The target is a bacterial protein annotated as a beta-lactamase hydrolase-like protein with a phosphatase-like domain, and the sequence used here may be just one domain of it. The site combines an exposed beta strand with neighbouring helices and loops, and the binder is a nanobody. All structures and outcomes are computed rather than measured, with each change in binding reflecting how a structure prediction model rates that variant's interface.

Target sequence: MLNEQQINDQITIGGKPDANEIQNLKQRGFRTIVNLLTPDEPGYAGEEREVEDAGLTYASVPVSPDLLDDIAVARFTGAITSSDGPVAVHCKGGGRAGIMTLLHLAVNSGWTLQHALDEGEKMGVKIGPDSPYRAFFEDYMRRHSAGER

Starting nanobody: QVQLVESGGGSVQAGGSLRLSCAASGYTDSIAIMGWFRQAPGKEREGVAALRTKDGRTYYADSVKGRFTVSLDNAKNTVYLQMNSLKPEDTALYYCAAVLFRVSGRLPEKFYQYWGQGTQVTVSA

Here is the predicted structure of the unmutated complex.
Amino acid sequence: MLNEQQINDQITIGGKPDANEIQNLKQRGFRTIVNLLTPDEPGYAGEEREVEDAGLTYASVPVSPDLLDDIAVARFTGAITSSDGPVAVHCKGGGRAGIMTLLHLAVNSGWTLQHALDEGEKMGVKIGPDSPYRAFFEDYMRRHSAGER
Amino acid sequence: QVQLVESGGGSVQAGGSLRLSCAASGYTDSIAIMGWFRQAPGKEREGVAALRTKDGRTYYADSVKGRFTVSLDNAKNTVYLQMNSLKPEDTALYYCAAVLFRVSGRLPEKFYQYWGQGTQVTVSA
Repeated sequence: MLNEQQINDQITIGGKPDANEIQNLKQRGFRTIVNLLTPDEPGYAGEEREVEDAGLTYASVPVSPDLLDDIAVARFTGAITSSDGPVAVHCKGGGRAGIMTLLHLAVNSGWTLQHALDEGEKMGVKIGPDSPYRAFFEDYMRRHSAGER
Repeated sequence: QVQLVESGGGSVQAGGSLRLSCAASGYTDSIAIMGWFRQAPGKEREGVAALRTKDGRTYYADSVKGRFTVSLDNAKNTVYLQMNSLKPEDTALYYCAAVLFRVSGRLPEKFYQYWGQGTQVTVSA
């Protein structure tokens, strides 16, 4: 995948794979492809069939600045935790995949907001103050991470 | 948060009919799949029927094909299971379940994120 990065043993992130890249992911032992594209983005509509033809599980979890909410996180967590093997998470270029994966790891590991931001920097995740996703990321962490809400 | 509440369970004689309802509340417009599961005493929970909310595709377990029908009322955010020609082996606790994301393939229980409390169906010989 474009900008492909293995995050851990279960999760690899990247940009949109084509049909050949999807077949390669299958051969590499991936079990699930999580598509973060919105339905109106180029290439969304054809991917479900390409993933099924490769013998992989397809999950659609649309993410955009207007579609990032507690439901999007619930969808993402469900897609990750339900897989019986390694997961490829993609959007257009990998940016949204990185943000969603970082949030998932931070909540599951009980990280503070600052620790999550520090780990995000190491991963090259662009969740700075100017990111349209930053406010939700901070609010979600405050409600669900490192303690009770 | 999605909440699911089943109703319509009860006791019926073999050959009879029941209609189960599952009322969804919360993020109902976000539900991609509604499914029915059942668990008989001492058995593993099994998939019975499912419906994809966006395209209306349905799936049935072989044991219920031709007897059970799943349907959706979008205006009420309610999925139904019409159960006809009931048999004693249909006796079980029936669960409604929901998935918020489109997933490919069959009705894998592991993808269902929200579950109701269940409604008992008892079919007498």

Numbering runs sequentially along each chain, without an antibody scheme. In the nanobody's CDR1, Y27 rests on target I71, and S30 makes a backbone hydrogen bond to target R75. CDR3 supplies the remaining contacts, pairing with the strand at target Y58 and S60 and reaching across the helix that carries R75. Each step modifies the best design so far, called the reference, which at first is the starting nanobody.

## Step 1: positions 27 and 100

Changing Y to F at position 27 and L to G at position 100 gives a poorer predicted binder. In the reference, Y27 lies against target I71 and the backbone of L100 hydrogen-bonds to target R75, but the variant cannot be placed reliably. Glycine may loosen CDR3, although the lost tyrosine hydroxyl could also be responsible.

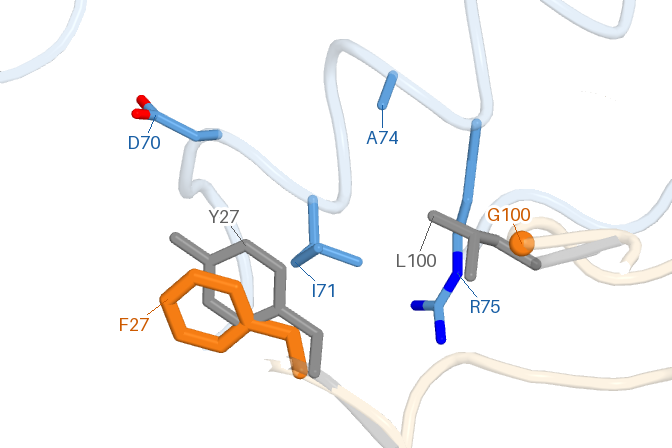
Substitutions Y to F at 27 and L to G at 100, overlaid on the reference pose near target I71 and R75, with old side chains gray, new ones orange and target residues blue. Here and below, any dashes link polar atoms that lie close in one sampled model; the text counts only contacts that most of the models share.

## Step 2: position 100

With L to S at position 100 alone, predicted affinity falls. The model finds no dependable arrangement for the complex. Serine has the backbone atoms needed to bond to target R75, so leucine's side chain probably contributes something more, perhaps by holding the loop in shape.

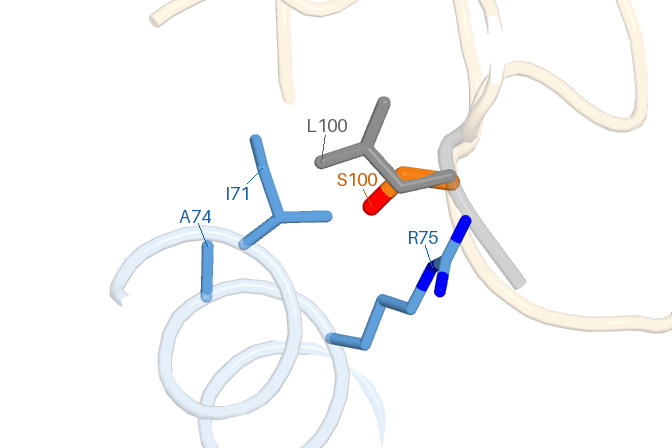
L to S at 100, overlaid on the reference pose near target I71, A74 and R75.

## Step 3: positions 101 and 110

Substituting F to H at position 101 and K to P at position 110 is predicted to destabilize the complex. F101 normally covers target A59, R75, G78 and A79, while K110 touches target S82 and forms a salt bridge with D84. The variant's placement is uncertain. Polar histidine may suit the largely nonpolar patch less well, and proline removes a charge while constraining the backbone, so either could be at fault.

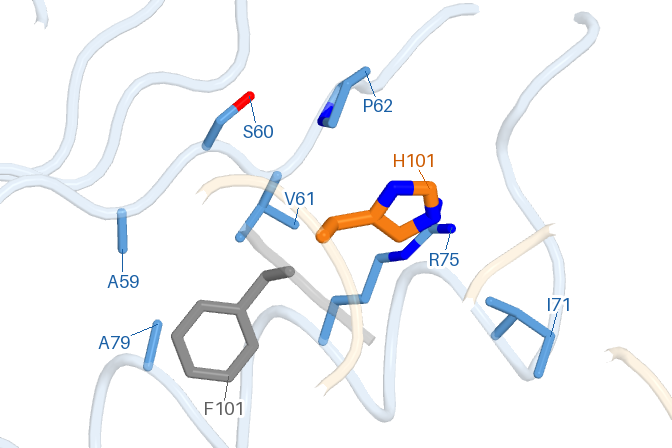
F to H at 101, overlaid on the reference pose near target A59, R75 and A79.

## Step 4: position 52

After R to Y at position 52, in CDR2, predicted affinity rises sharply, and this variant becomes the reference. Arginine and tyrosine both only graze target E48, so the contacts do not explain the gain. One possibility is that the aromatic ring supports the neighbouring binding loops.

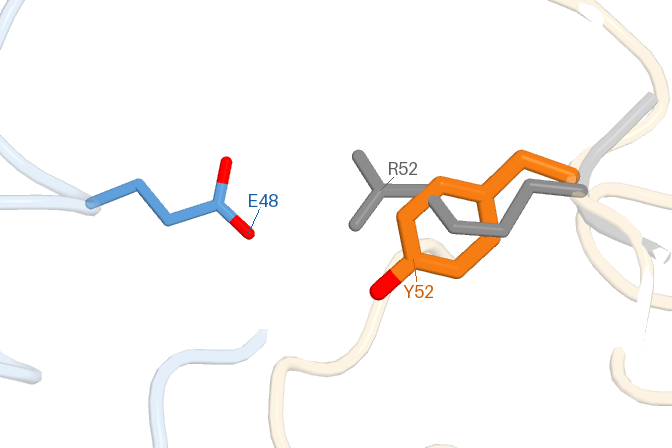
R to Y at 52, beside target E48.

## Step 5: positions 27 and 104

Combining Y to I at position 27 with S to H at position 104 makes a far poorer predicted binder. In the reference, Y27 meets target I71, and S104 tucks against target E52 and Y58, hydrogen-bonding to the backbone of Y58. No trustworthy pose emerges for the variant. Histidine may be too bulky to lie so close to the strand, but its effect cannot be separated from the loss of Y27.

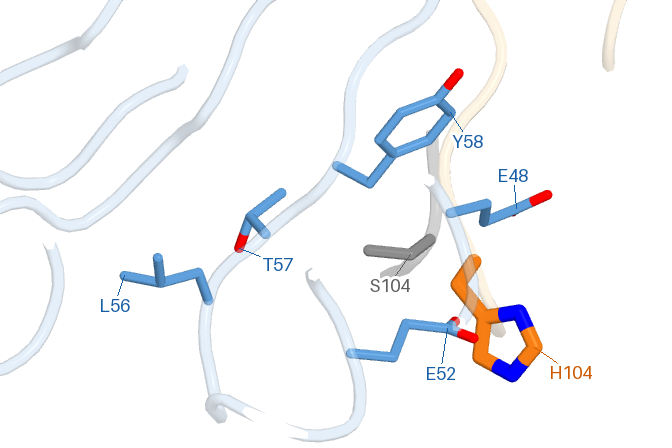
S to H at 104, overlaid on the reference pose near target E52 and Y58.

## Step 6: positions 99 and 110

With V to T at position 99 and K to R at position 110, predicted binding is improved, and both are carried forward. Neither residue at 99 makes lasting contact with the target. R110 keeps lysine's salt bridge to target D84, now also packs against that residue, and adds a hydrogen bond to the backbone of target S82.

Arginine's broad guanidinium group can serve several partners at once, which may outweigh its closeness to the positive charge of target R31. An indirect contribution from T99 remains possible.

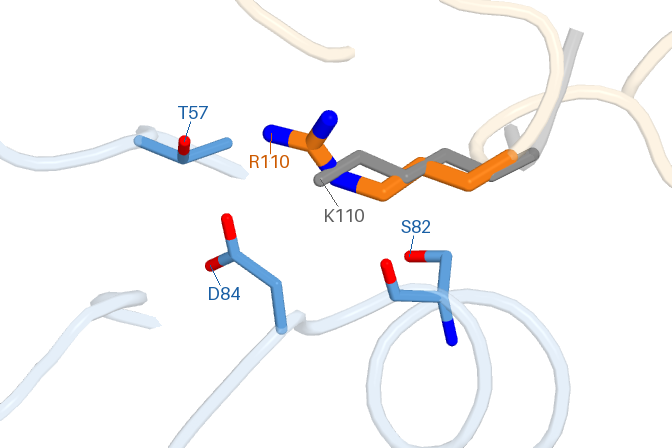
K to R at 110, with target T57, S82 and D84.

## Step 7: position 106

The substitution R to H at position 106 leaves predicted binding essentially unchanged, so the reference keeps arginine. R106 only brushes target E52 in this design, and histidine makes no consistent contact. Losing so marginal an interaction appears to cost little.

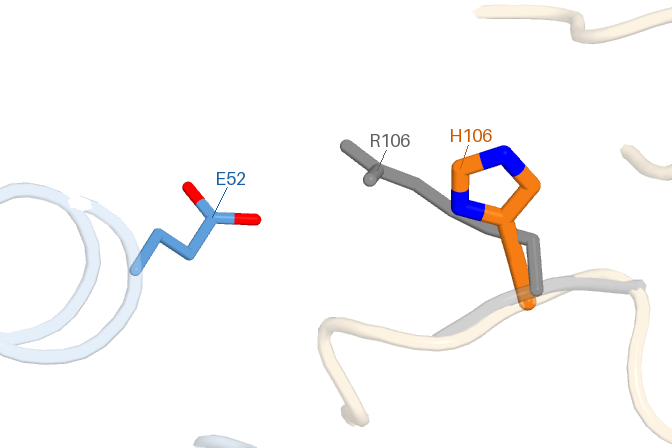
R to H at 106, near target E52.

## Step 8: position 100

Changing L to V at position 100 is predicted to destabilize the complex severely. The variant has no reliable pose in which to check the backbone bond to target R75. Valine is nonpolar like leucine, but it is shorter and branches nearer the backbone. Together with the serine result, this suggests that leucine's shape matters and hydrophobicity alone is not enough.

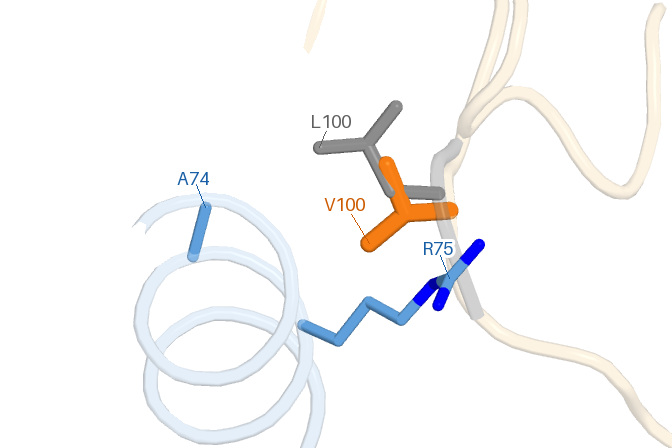
L to V at 100, overlaid on the reference pose near target A74 and R75.

## Step 9: position 111

Predicted affinity holds about level after F to N at position 111, and the substitution is not kept. Phenylalanine lies against target T57 and S82, whereas asparagine scarcely reaches S82. A contact can thus be clear in a structure and still appear to contribute little.

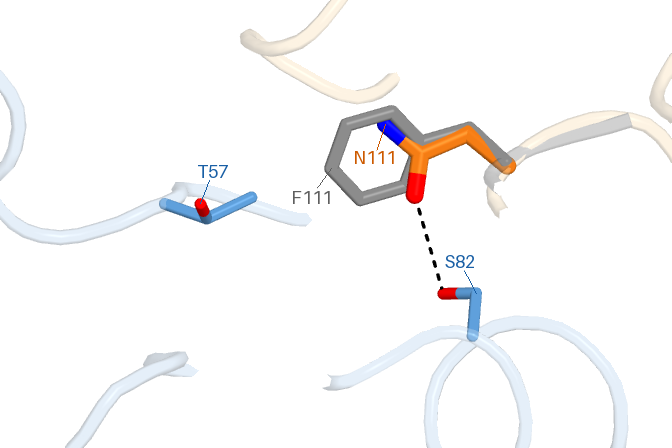
F to N at 111, with target T57 and S82.

## Step 10: position 27

On its own, Y to F at position 27 yields a much poorer predicted binder. Tyrosine rests on target I71, and although phenylalanine keeps the ring, the model can no longer settle on a placement. The hydroxyl is the only difference, yet it has no identified partner on the target. It may help organize the nanobody's own loops.

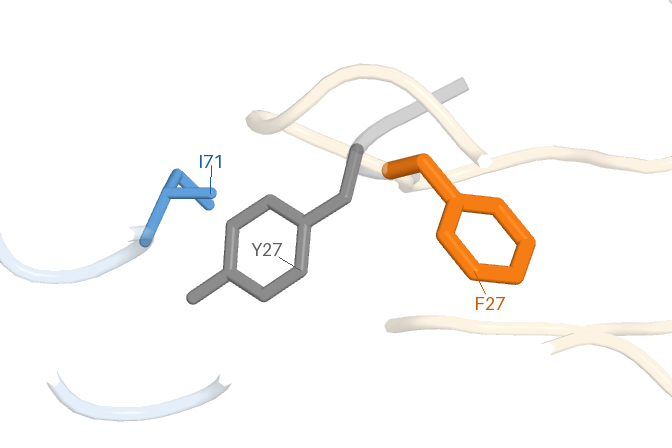
Y to F at 27, overlaid on the reference pose beside target I71.

## Step 11: positions 102 and 110

When R to L at position 102 accompanies R to K at position 110, predicted binding is about the same, and the reference stands. L102 gives up the salt bridge to target E48, but it retains the backbone pairing with target S60 and leans on Y58 and S60. K110 keeps only the salt bridge to target D84. New packing may offset the lost interactions, and the bridge from position 102 seems dispensable here.

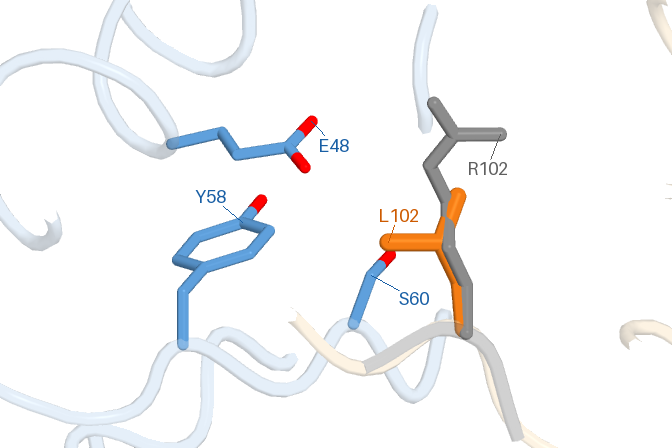
R to L at 102, with target E48, Y58 and S60.

## Step 12: positions 102 and 111

With R to D at position 102 and F to M at position 111, predicted affinity falls steeply. The reference uses R102 to engage target E48 and S60, and F111 to cover target T57 and S82, while the variant docks with no certainty. Since position 111 tolerates asparagine, suspicion falls on aspartate, which would put a negative charge near E48. Neither substitution is tested alone, however.

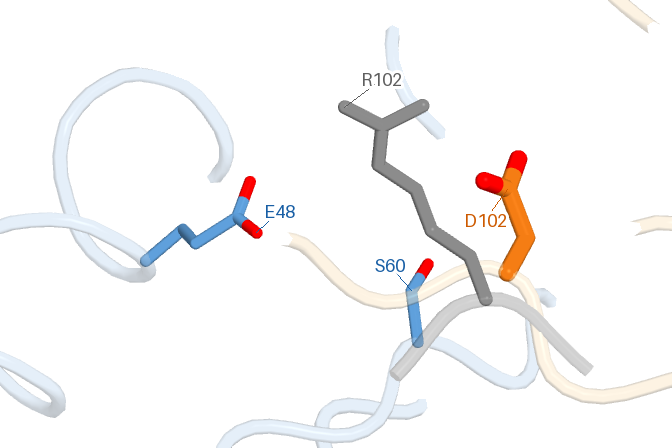
R to D at 102, overlaid on the reference pose near target E48 and S60.

## Step 13: positions 30 and 106

After S to V at position 30 and R to F at position 106, predicted binding is reduced. V30 preserves the backbone bond to target R75 and adds packing against I71, while F106 loses arginine's faint contact with target E52. These small changes do not account for the decline. A branched residue in CDR1 or an exposed nonpolar ring in CDR3 could each be unfavorable.

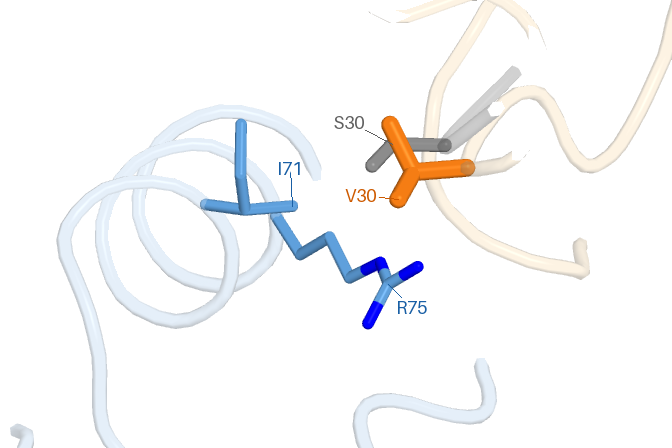
S to V at 30, with target I71 and R75.

## Step 14: position 30

Substituting S to Y at position 30 makes little difference to predicted affinity, and serine stays. Like valine, tyrosine maintains the backbone bond to target R75 and reaches I71. There seems to be room for a large side chain, but neither variant shows a benefit from the added packing.

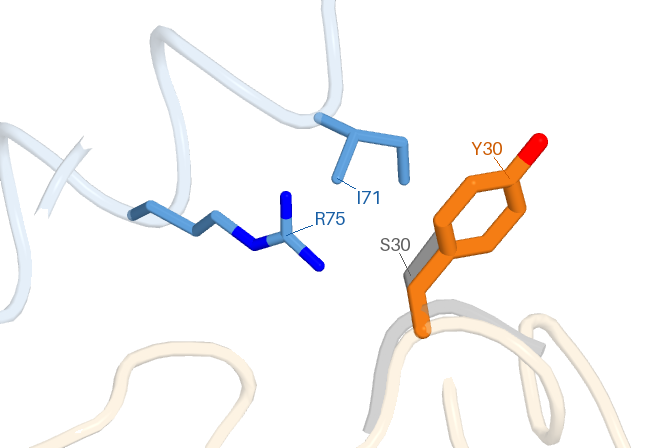
S to Y at 30, with target I71 and R75.

## Step 15: positions 33 and 108

Together, I to L at position 33 and P to N at position 108 give a better predicted binder, which becomes the reference. Neither position holds a steady contact with the target before or after. Elsewhere, L100 now packs against target R75, and R110 trades its salt bridge with target D84 for a hydrogen bond to the backbone of S83. One or both substitutions probably act indirectly by adjusting how the loops sit.

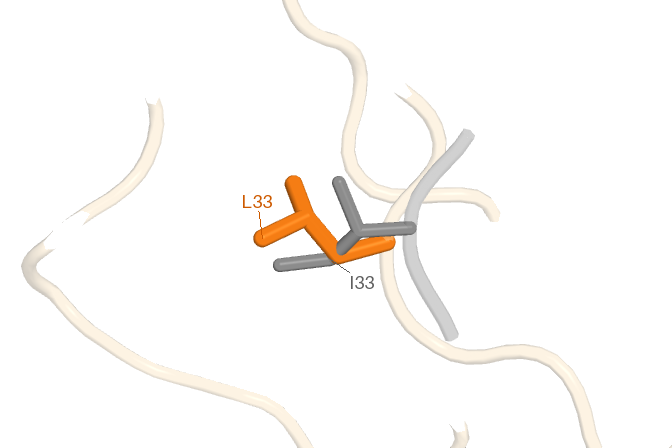
I to L at 33, with no target residue near enough to draw.

## Step 16: positions 102 and 110

The pair R to P at position 102 and R to K at position 110 is predicted to destabilize the complex strongly. P102 keeps the backbone bond to target S60 and packs there, but loses the salt bridge to E48. K110 retains a hydrogen bond to target S82 while losing contact with S83 and D84.

Nanobody R57 now pairs with target E48, and nanobody V103 meets target A59, without making up the loss. Proline's rigid ring may strain the strand pairing, and lysine may cost more in this reference than in step 11.

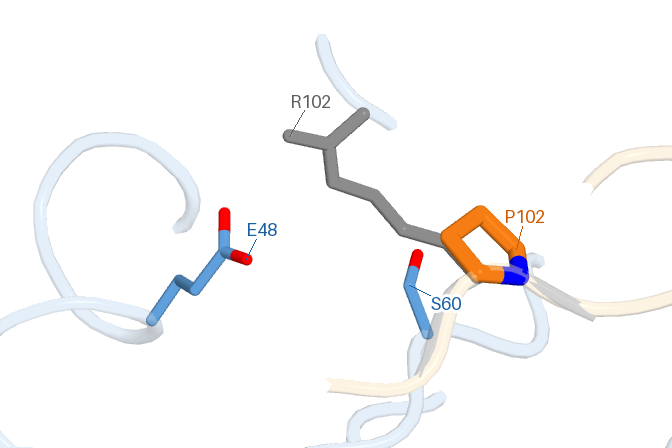
R to P at 102, with target E48 and S60.

## Step 17: positions 100 and 102

Changing L to Y at position 100 and R to V at position 102 lowers predicted affinity. Y100 keeps the backbone bond to target R75 but not leucine's packing. V102 bonds to and rests on target S60, leaving E48 to nanobody R57. In addition, F101 loses target A59, and Q113 loses its hydrogen bond to the backbone of target A74. This suggests a wider shift in CDR3, which either substitution could cause.

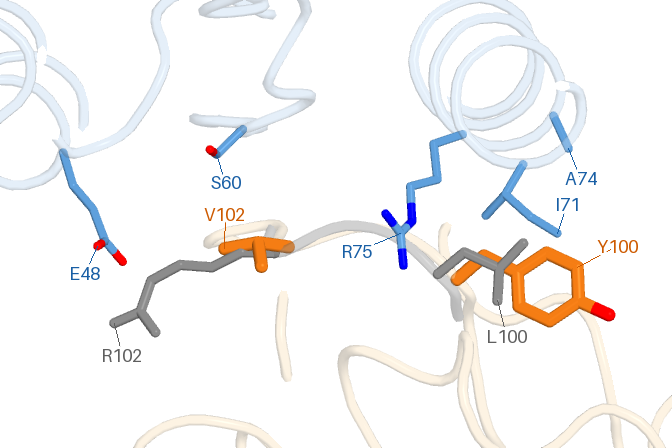
L to Y at 100 and R to V at 102, with target E48, S60 and R75.

## The resulting design

The best design is the reference from step 15, a far better predicted binder than the start, with a confidently modelled interface. It carries L33, Y52, T99, N108 and R110 as new residues, and in its modelled complex R106 forms salt bridges with target E48 and E52.

Final sequence: QVQLVESGGGSVQAGGSLRLSCAASGYTDSIALMGWFRQAPGKEREGVAALYTKDGRTYYADSVKGRFTVSLDNAKNTVYLQMNSLKPEDTALYYCAATLFRVSGRLNERFYQYWGQGTQVTVSA

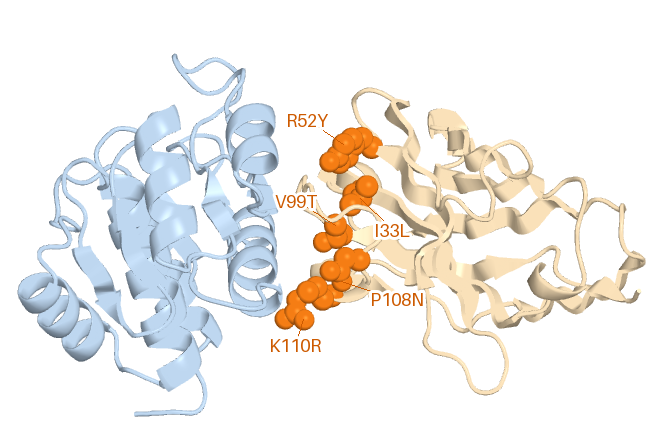
The whole final complex, with the target pale blue, the nanobody pale orange and side chains that differ from the start as orange spheres.

## What this target wants

The predictions favor a CDR3 that pairs with the target strand at Y58 and S60 while covering the adjacent helix. On the helix side, the clearest preferences are for nanobody Y27, hydroxyl included, and for L100. Nonpolar F101 and small S104 also look worth keeping, although each is changed only alongside another residue.

Arginine at 102 complements target E48, with leucine a plausible alternative, and arginine at 110 suits the target loop from S82 to D84. Positions 30 and 111 allow some variety. The predictions also favor Y52 and the pairing of L33 with N108, despite little or no direct contact.

They argue against phenylalanine at 27 and against serine or valine at 100. With less certainty, because the evidence comes from paired substitutions, they also disfavor an acid or proline at 102, a polar ring at 101 and a bulky side chain at 104.